Mutations in a nanobody against a polymerase nucleotidyl transferase domain-containing protein

The starting design is a 118-residue nanobody (VHH), modelled against strands and neighboring helices of its target, a polymerase nucleotidyl transferase domain-containing protein. All structures and binding outcomes here are computed rather than measured.

Target sequence: MLPRERLRREAEGLISRFLERIRHLRPRCVVLFGSYARGDFTEGSDLDLCVVARELPEDELARRTLSGYCIPKVRAVGFFPDEFMKFLRERRFFVYDIVSEGIPVYDDGFFEKAREVYSECLEKFGIVREPQGWRVDG

Starting design: QWQLVESGGGLVQAGGSLRLSCTASGFLSDIMYVGWYRQTAGNEREWVAFIVIFGFTGYADSVKGRFTISRDNAKNTVYLQMNSLKPEDTAVYYCAASNFRRGPDKHWGQGTPVTVSS

Co-folded model of the target and the binder:
């Protein structure tokens, strides 16, 4: 078994455990980002997951860290659905990173819609993706 | 650059089944995302299902429980098994592939028509 294939199978198992743990939060999507999404992961890489869900804590720090739901090697961040869309319109580039490179591991259609909003925002605001970040033309 | 070819469409009675195929001209193992979409006249394309390299799948509510997406890397093919077909499933079906390395841009096939008669 190739080392990269083994790491992907291990990641699948961890993601499946995480998805079961968060099911009651009523997610709209769960999206893998970071090194596993880019394909440059190694043995020591964390699994970065974005959770967009209805039943998240109202406290923003608790929502962003999802610390009560994490498992070893899994790092998760949470957003309400309206919050995620608002951050796209406000040009909060962290969510642009997620949309641009993210691989859905669960989606009820929310992430497909978020990608449409992202594309509209890129055009509307003149946002250009660069190797090291984002730039607004002007 | 991939070329995607859909096949398996046709005319089928309501309640019947079809299996669509999406065959890539390149190596499917390099493709992070494959999705099936459908389009009726005068409407935008509607997402139907996806499969990703990690093996996770997703389905639109309208097809959940009736459609199954699967991947055969040896044949460079993604399948959409469509069971319990309804007249509302009548559409041109497209497969699309995306590689995260260049963002969410998709490469589209030319489509395969499916007609479900009552």

Residues are numbered sequentially along each chain, without an antibody scheme. From the binder's CDR2, Phe50 and Val52 lie on the target strand running from Ile103 to Asp107, while Phe54 and Phe56 reach the helix bearing target Arg8 and Ile15. Met32 and Tyr33 of CDR1 meet the same strand. Binder Tyr33 and Tyr37 hydrogen-bond to target Glu112, and CDR3 sits near target Ser100 and Glu101. Each design is made from the template, meaning the best design so far, and compared with it.

1. Binder Phe100, in CDR3, rests against target Glu101 and Ile103. Would mutating phenylalanine 100 to tryptophan compromise the binder's hold? Unlikely; the predicted hold stays about the same, and the template is kept. The larger ring lies against target Arg38, Gly39 and Phe41 instead, apparently trading one patch for another of similar worth.

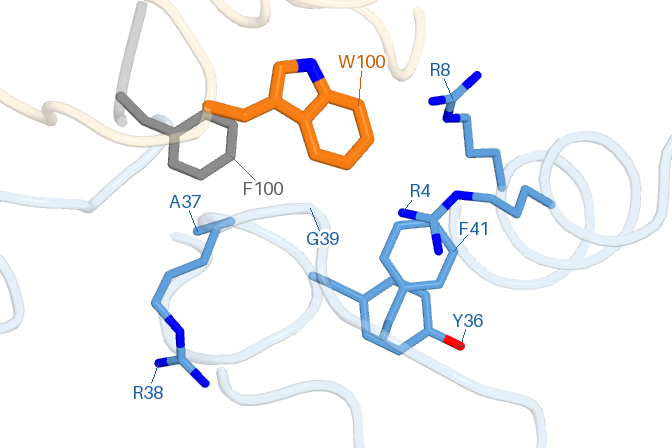
Phenylalanine 100 to tryptophan near target Arg38, Gly39 and Phe41, with the old side chain gray, the new one orange and target residues blue. Here and below, any dashes link polar atoms that lie close in one sampled model; some don't hold up in repeat predictions, and the text doesn't count them.

2. Is phenylalanine 100 to leucine, which takes that same ring away from target Glu101 and Ile103, worth pursuing? Not for binding, which is predicted to be essentially unchanged. Leucine keeps only Ile103, while binder Val52 picks up target Pro104 and binder Phe54 picks up target Ile103. An aromatic ring seems dispensable here, though Phe100 stays in the template.

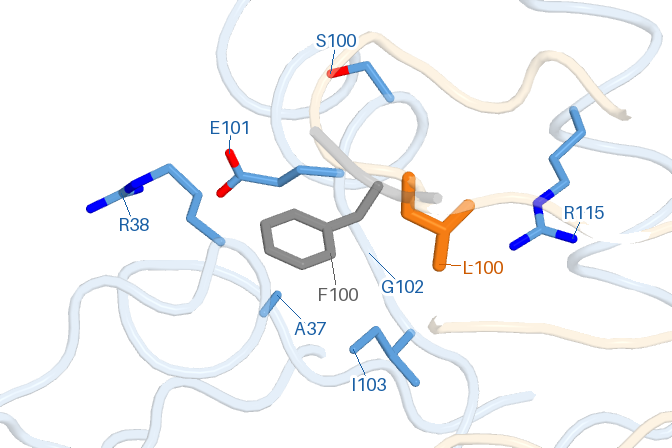
Phenylalanine 100 to leucine, with target Glu101 and Ile103.

3. The binder's own Pro104, in CDR3, touches target Ser100 and Tyr118. Does binding rise after mutating proline 104 to leucine? No, computed binding stays flat, and the template stands. Leucine keeps those partners and adds target Arg115, which is no longer close to the like charge of binder Lys106. These changes look helpful but seem to count for little.

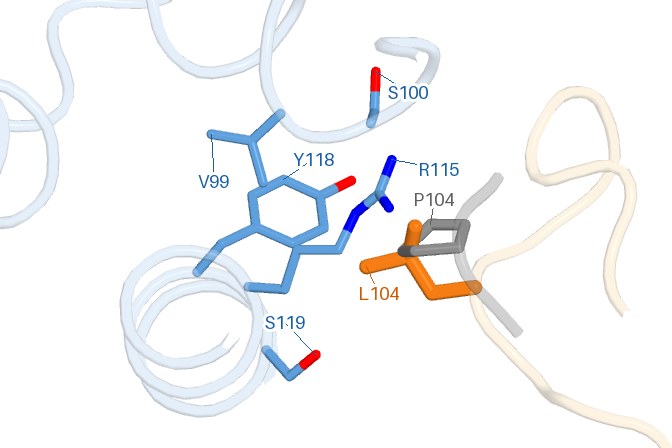
Proline 104 to leucine, with target Ser100, Arg115 and Tyr118.

4. Binder Val52 sits against Ile103 on the target strand. Which direction does binding move with valine 52 to leucine? Sharply downward in the prediction, so valine stays. The design cannot be placed reliably on the target, leaving its contacts unknown. A plausible reading is that compact valine fills a tight space with no room for a longer side chain.

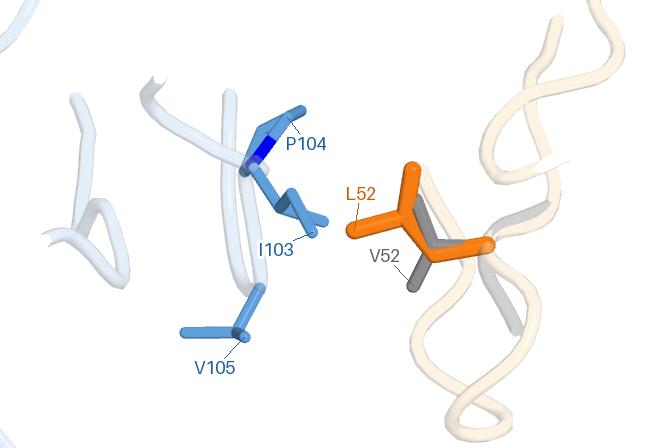
Valine 52 to leucine, laid onto the template's pose, with target Ile103, Pro104 and Val105.

5. Binder Phe50 covers target Pro104 and Asp107. Say we mutate phenylalanine 50 to methionine: gain, loss, or no real change? A predicted loss, and the mutation is dropped. No dependable binding arrangement emerges. Methionine is hydrophobic too, but its flexible chain may be a poor substitute for a broad, flat ring against the strand.

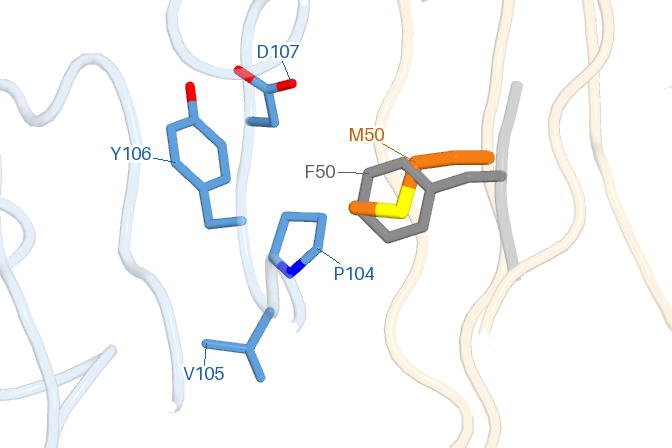
Phenylalanine 50 to methionine, with target Pro104 through Asp107.

6. Binder Phe54 contacts target Arg8 and Leu32, and binder Phe100 contacts target Glu101 and Ile103. Would phenylalanine 54 to tryptophan, together with phenylalanine 100 to aspartate, compromise the hold? Yes, the predicted hold is far weaker, and neither mutation is kept. The binder's position becomes uncertain. Tryptophan may be too bulky, or aspartate unwelcome near target Glu101, but the effects cannot be separated.

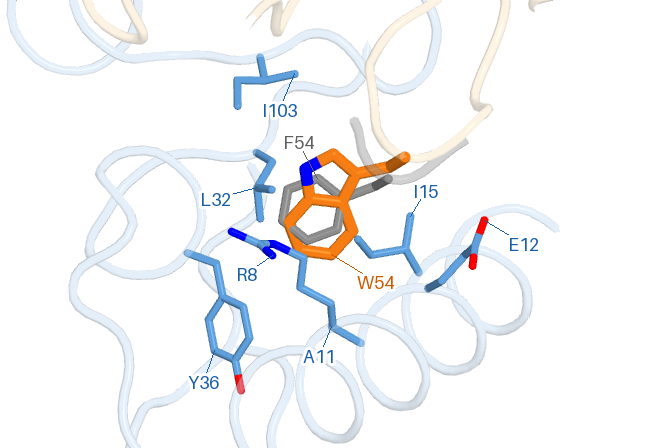
Phenylalanine 54 to tryptophan, with target Arg8, Leu32 and Tyr36.

7. Binder Met32, in CDR1, leans on target Ile103. Is methionine 32 to leucine worth pursuing? Not for binding; the prediction is about level, so methionine remains. Leucine touches Ile103 as well, suggesting that either hydrophobic side chain serves. Elsewhere, binder Val52 gains target Pro104, and binder Pro104 loses its packing with target Ser100.

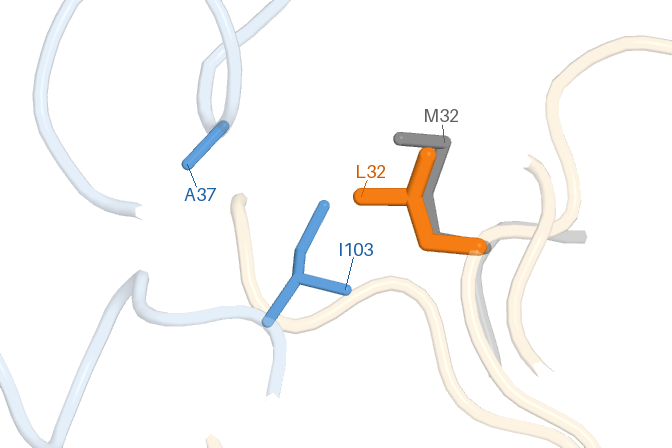
Methionine 32 to leucine, with target Ala37 and Ile103.

8. Binder Pro104 lies against target Ser100 and Tyr118. Does binding rise with proline 104 to tyrosine? No, it is predicted to stay flat, and the template is unchanged. Tyrosine finds no lasting partner on the target, which suggests that proline's contacts contribute little in this template.

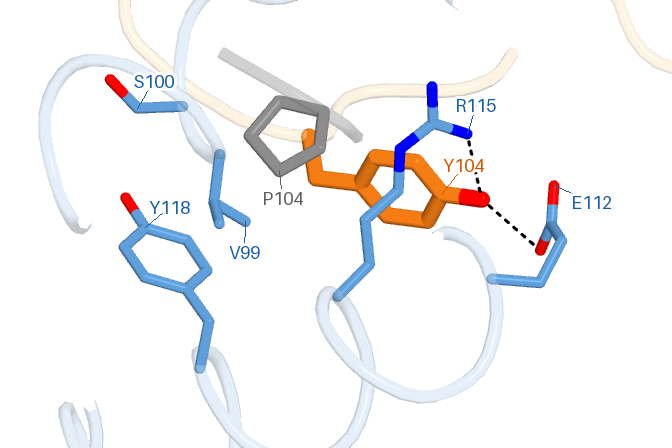
Proline 104 to tyrosine, with target Ser100, Arg115 and Tyr118.

9. Which way does binding move with phenylalanine 50 to leucine, replacing the binder's ring over target Pro104 and Asp107? Predicted binding drops steeply, and phenylalanine is retained. The modelled complex is too uncertain to supply contacts. With both leucine and methionine falling short, this site probably needs the size and flatness of the ring as well as its hydrophobicity.

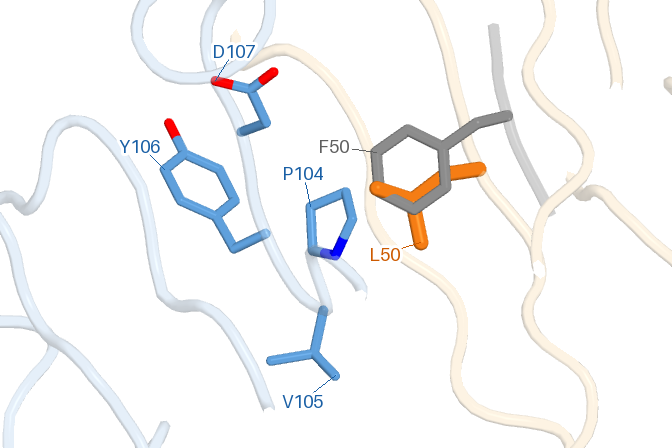
Phenylalanine 50 to leucine, with target Pro104 through Asp107.

10. Binder Gly103, in CDR3, only grazes target Ser100. Say we mutate glycine 103 to serine: gain, loss, or no real change? No real change is predicted, so glycine stays. Serine is just as marginal a neighbor to Ser100. Binder Arg101 gains a hydrogen bond to the backbone of target Arg38 while binder Pro104 slips off target Ser100, shifts that may be minor or may cancel.

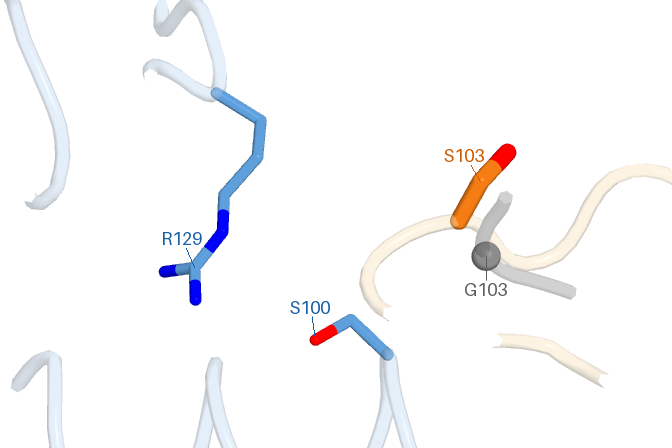
Glycine 103 to serine, with target Ser100 and Arg129.

11. Binder Ser98, in CDR3, makes no consistent contact with the target. Would serine 98 to arginine compromise the hold? Unlikely; the hold is predicted to tighten, and this design becomes the template. Arginine hydrogen-bonds to the backbone of target Ser100, Glu101 and Gly102, and binder Phe56 adds contact with target Ser16. The long side chain probably carries its donor groups to carbonyls that serine cannot reach, outweighing the nearby positive charge of target Arg115.

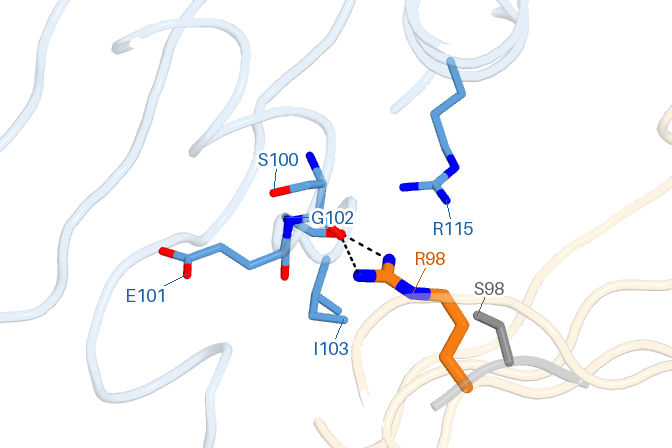
Serine 98 to arginine, with target Ser100, Glu101, Gly102 and Arg115.

12. In this template, binder Phe100 lies on target Arg38 and Gly39, and binder Pro104 just brushes target Ser100, Arg115 and Arg129. Is phenylalanine 100 to arginine with proline 104 to leucine worth pursuing? Yes, it is predicted to bind better, and both mutations enter the template. Arg100 touches target Gly39, though close to the like charge of target Arg4, and Leu104 settles against target Ser100 and Glu101. Binder Arg98 exchanges its backbone bond to target Ser100 for one to Ala37, while binder Met32 and Phe54 gain target Gly39 and Ile103, respectively. Closer packing may explain the gain, but neither mutation can take sole credit; Leu104 alone is neutral in the starting design.

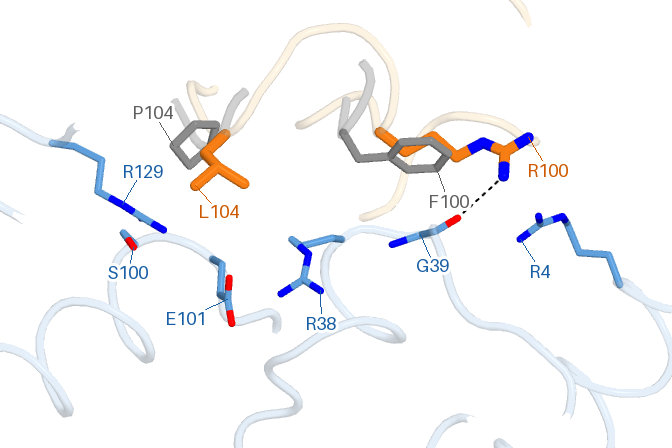
Phenylalanine 100 to arginine and proline 104 to leucine, with target Arg4, Gly39, Ser100 and Glu101.

13. Binder Arg100 touches target Gly39 and sits near positively charged target Arg4. Does binding rise after arginine 100 to aspartate? No, computed binding falls, and arginine stays. Aspartate forms a salt bridge with Arg4, and binder Asp30 pairs with target Arg8. However, binder Met32 loses target Gly39, binder Phe54 loses target Ile103, and binder Arg102 comes near the like charge of target Arg38. These costs may outweigh the salt bridges, which often add little when exposed to water, but the contacts do not settle the cause.

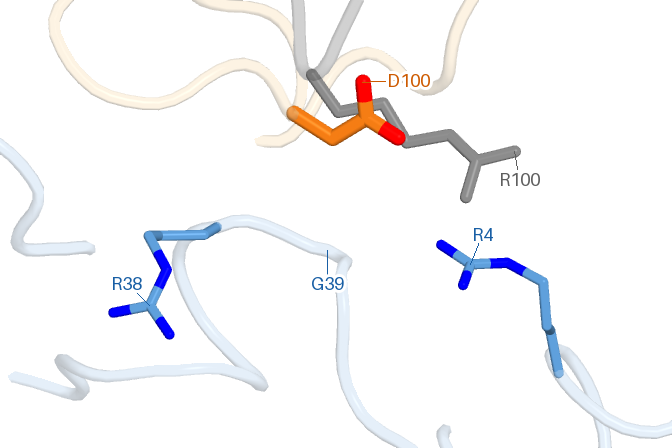
Arginine 100 to aspartate, with target Arg4, Arg38 and Gly39.

14. Binder Phe54 now nestles among target Arg8, Ala11, Leu32, Tyr36 and Ile103. Which direction does binding move with phenylalanine 54 to tyrosine? Strongly upward in the prediction, making this design the template. The ring keeps all those neighbors and adds a hydrogen bond to the backbone of target Tyr36. Binder Arg98 also regains its bond to target Ser100, and binder Leu104 reaches target Arg129. The hydroxyl likely satisfies a backbone group in the pocket without disturbing the ring's fit.

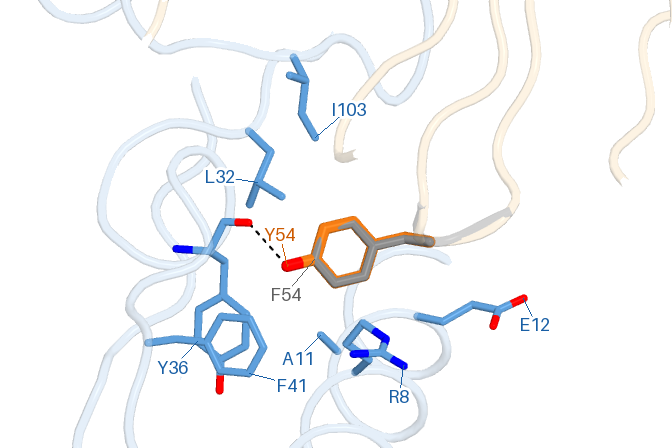
Phenylalanine 54 to tyrosine, with target Arg8, Ala11, Leu32, Tyr36 and Ile103.

15. Binder Arg98 bonds to the backbone of target Ser100, Glu101 and Gly102 and lies along Glu101. Say we mutate arginine 98 to leucine: gain, loss, or no real change? A large predicted loss, so arginine is kept. Leucine merely skims target Arg115. Binder Leu104 shifts from target Glu101 and Arg129 to Arg115, and binder Met32 picks up target Ala37 and Ile103. Leucine's side chain cannot donate hydrogen bonds and serine's is short, so this position appears to need both reach and donors.

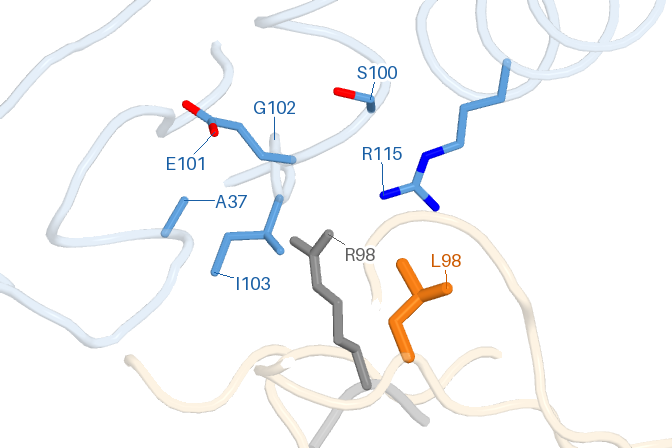
Arginine 98 to leucine, with target Ser100, Glu101, Gly102 and Arg115.

16. Binder Phe56 lies against Glu12, Ile15, Ser16 and Leu19 of the target helix and Val105 of the strand. Would phenylalanine 56 to tyrosine compromise the hold? Yes, the hold is predicted to weaken, and phenylalanine stays. Tyrosine hydrogen-bonds to the backbone of target Glu12 and Ser16 and to the Ser16 side chain, but its packing narrows to Ile15, Leu19 and Val105. Binder Leu104 also loses target Arg129. Helical backbone groups are usually bonded already, so the new bonds may not repay the cost of stripping water from the hydroxyl.

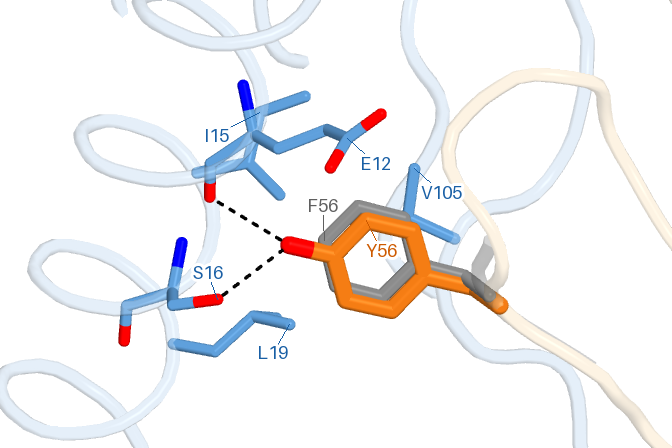
Phenylalanine 56 to tyrosine, with target Glu12, Ile15, Ser16, Leu19 and Val105.

The best overall is design 14, which differs from the start by Tyr54, Arg98, Arg100 and Leu104. It is predicted to bind far better than the starting design, and its interface is modelled with confidence.

Final design: QWQLVESGGGLVQAGGSLRLSCTASGFLSDIMYVGWYRQTAGNEREWVAFIVIYGFTGYADSVKGRFTISRDNAKNTVYLQMNSLKPEDTAVYYCAARNRRRGLDKHWGQGTPVTVSS

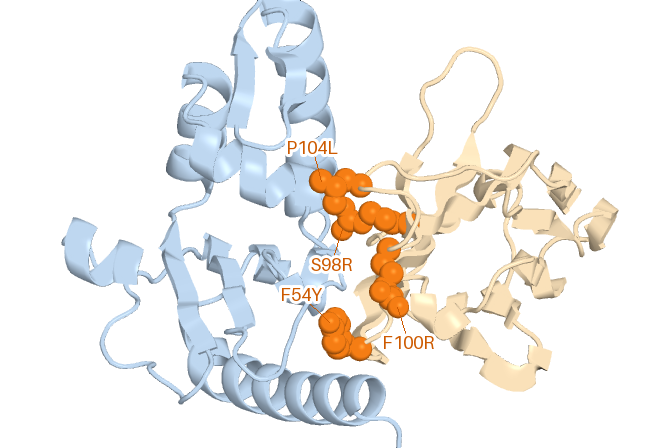
The whole final complex, with the target pale blue, the binder pale orange and the side chains that differ from the start as orange spheres.

Against this target, the predictions favor a closely fitted CDR2 over the strand and adjoining helix. That means phenylalanine at binder position 50, compact valine at 52, tyrosine at 54 to fill its pocket and bond to the backbone of target Tyr36, and phenylalanine at 56. In CDR3 they favor arginine at 98, reaching the target backbone from Ser100 to Gly102. Binder positions 100 and 104 are more tolerant, with arginine and leucine favored as a pair, and position 32 accepts methionine or leucine. Binder Tyr33, Tyr37 and Trp47 meet target Glu112 in both the starting and final models, although no mutation tests their worth.

The predictions argue against methionine or leucine at binder position 50, leucine at 52 or 98, tyrosine at 56 and aspartate at 100. Tryptophan at 54 is suspect, though seen only alongside another mutation. Added polar contacts are favored where they preserve the surrounding packing, and a new hydrogen bond or salt bridge alone does not ensure better predicted binding.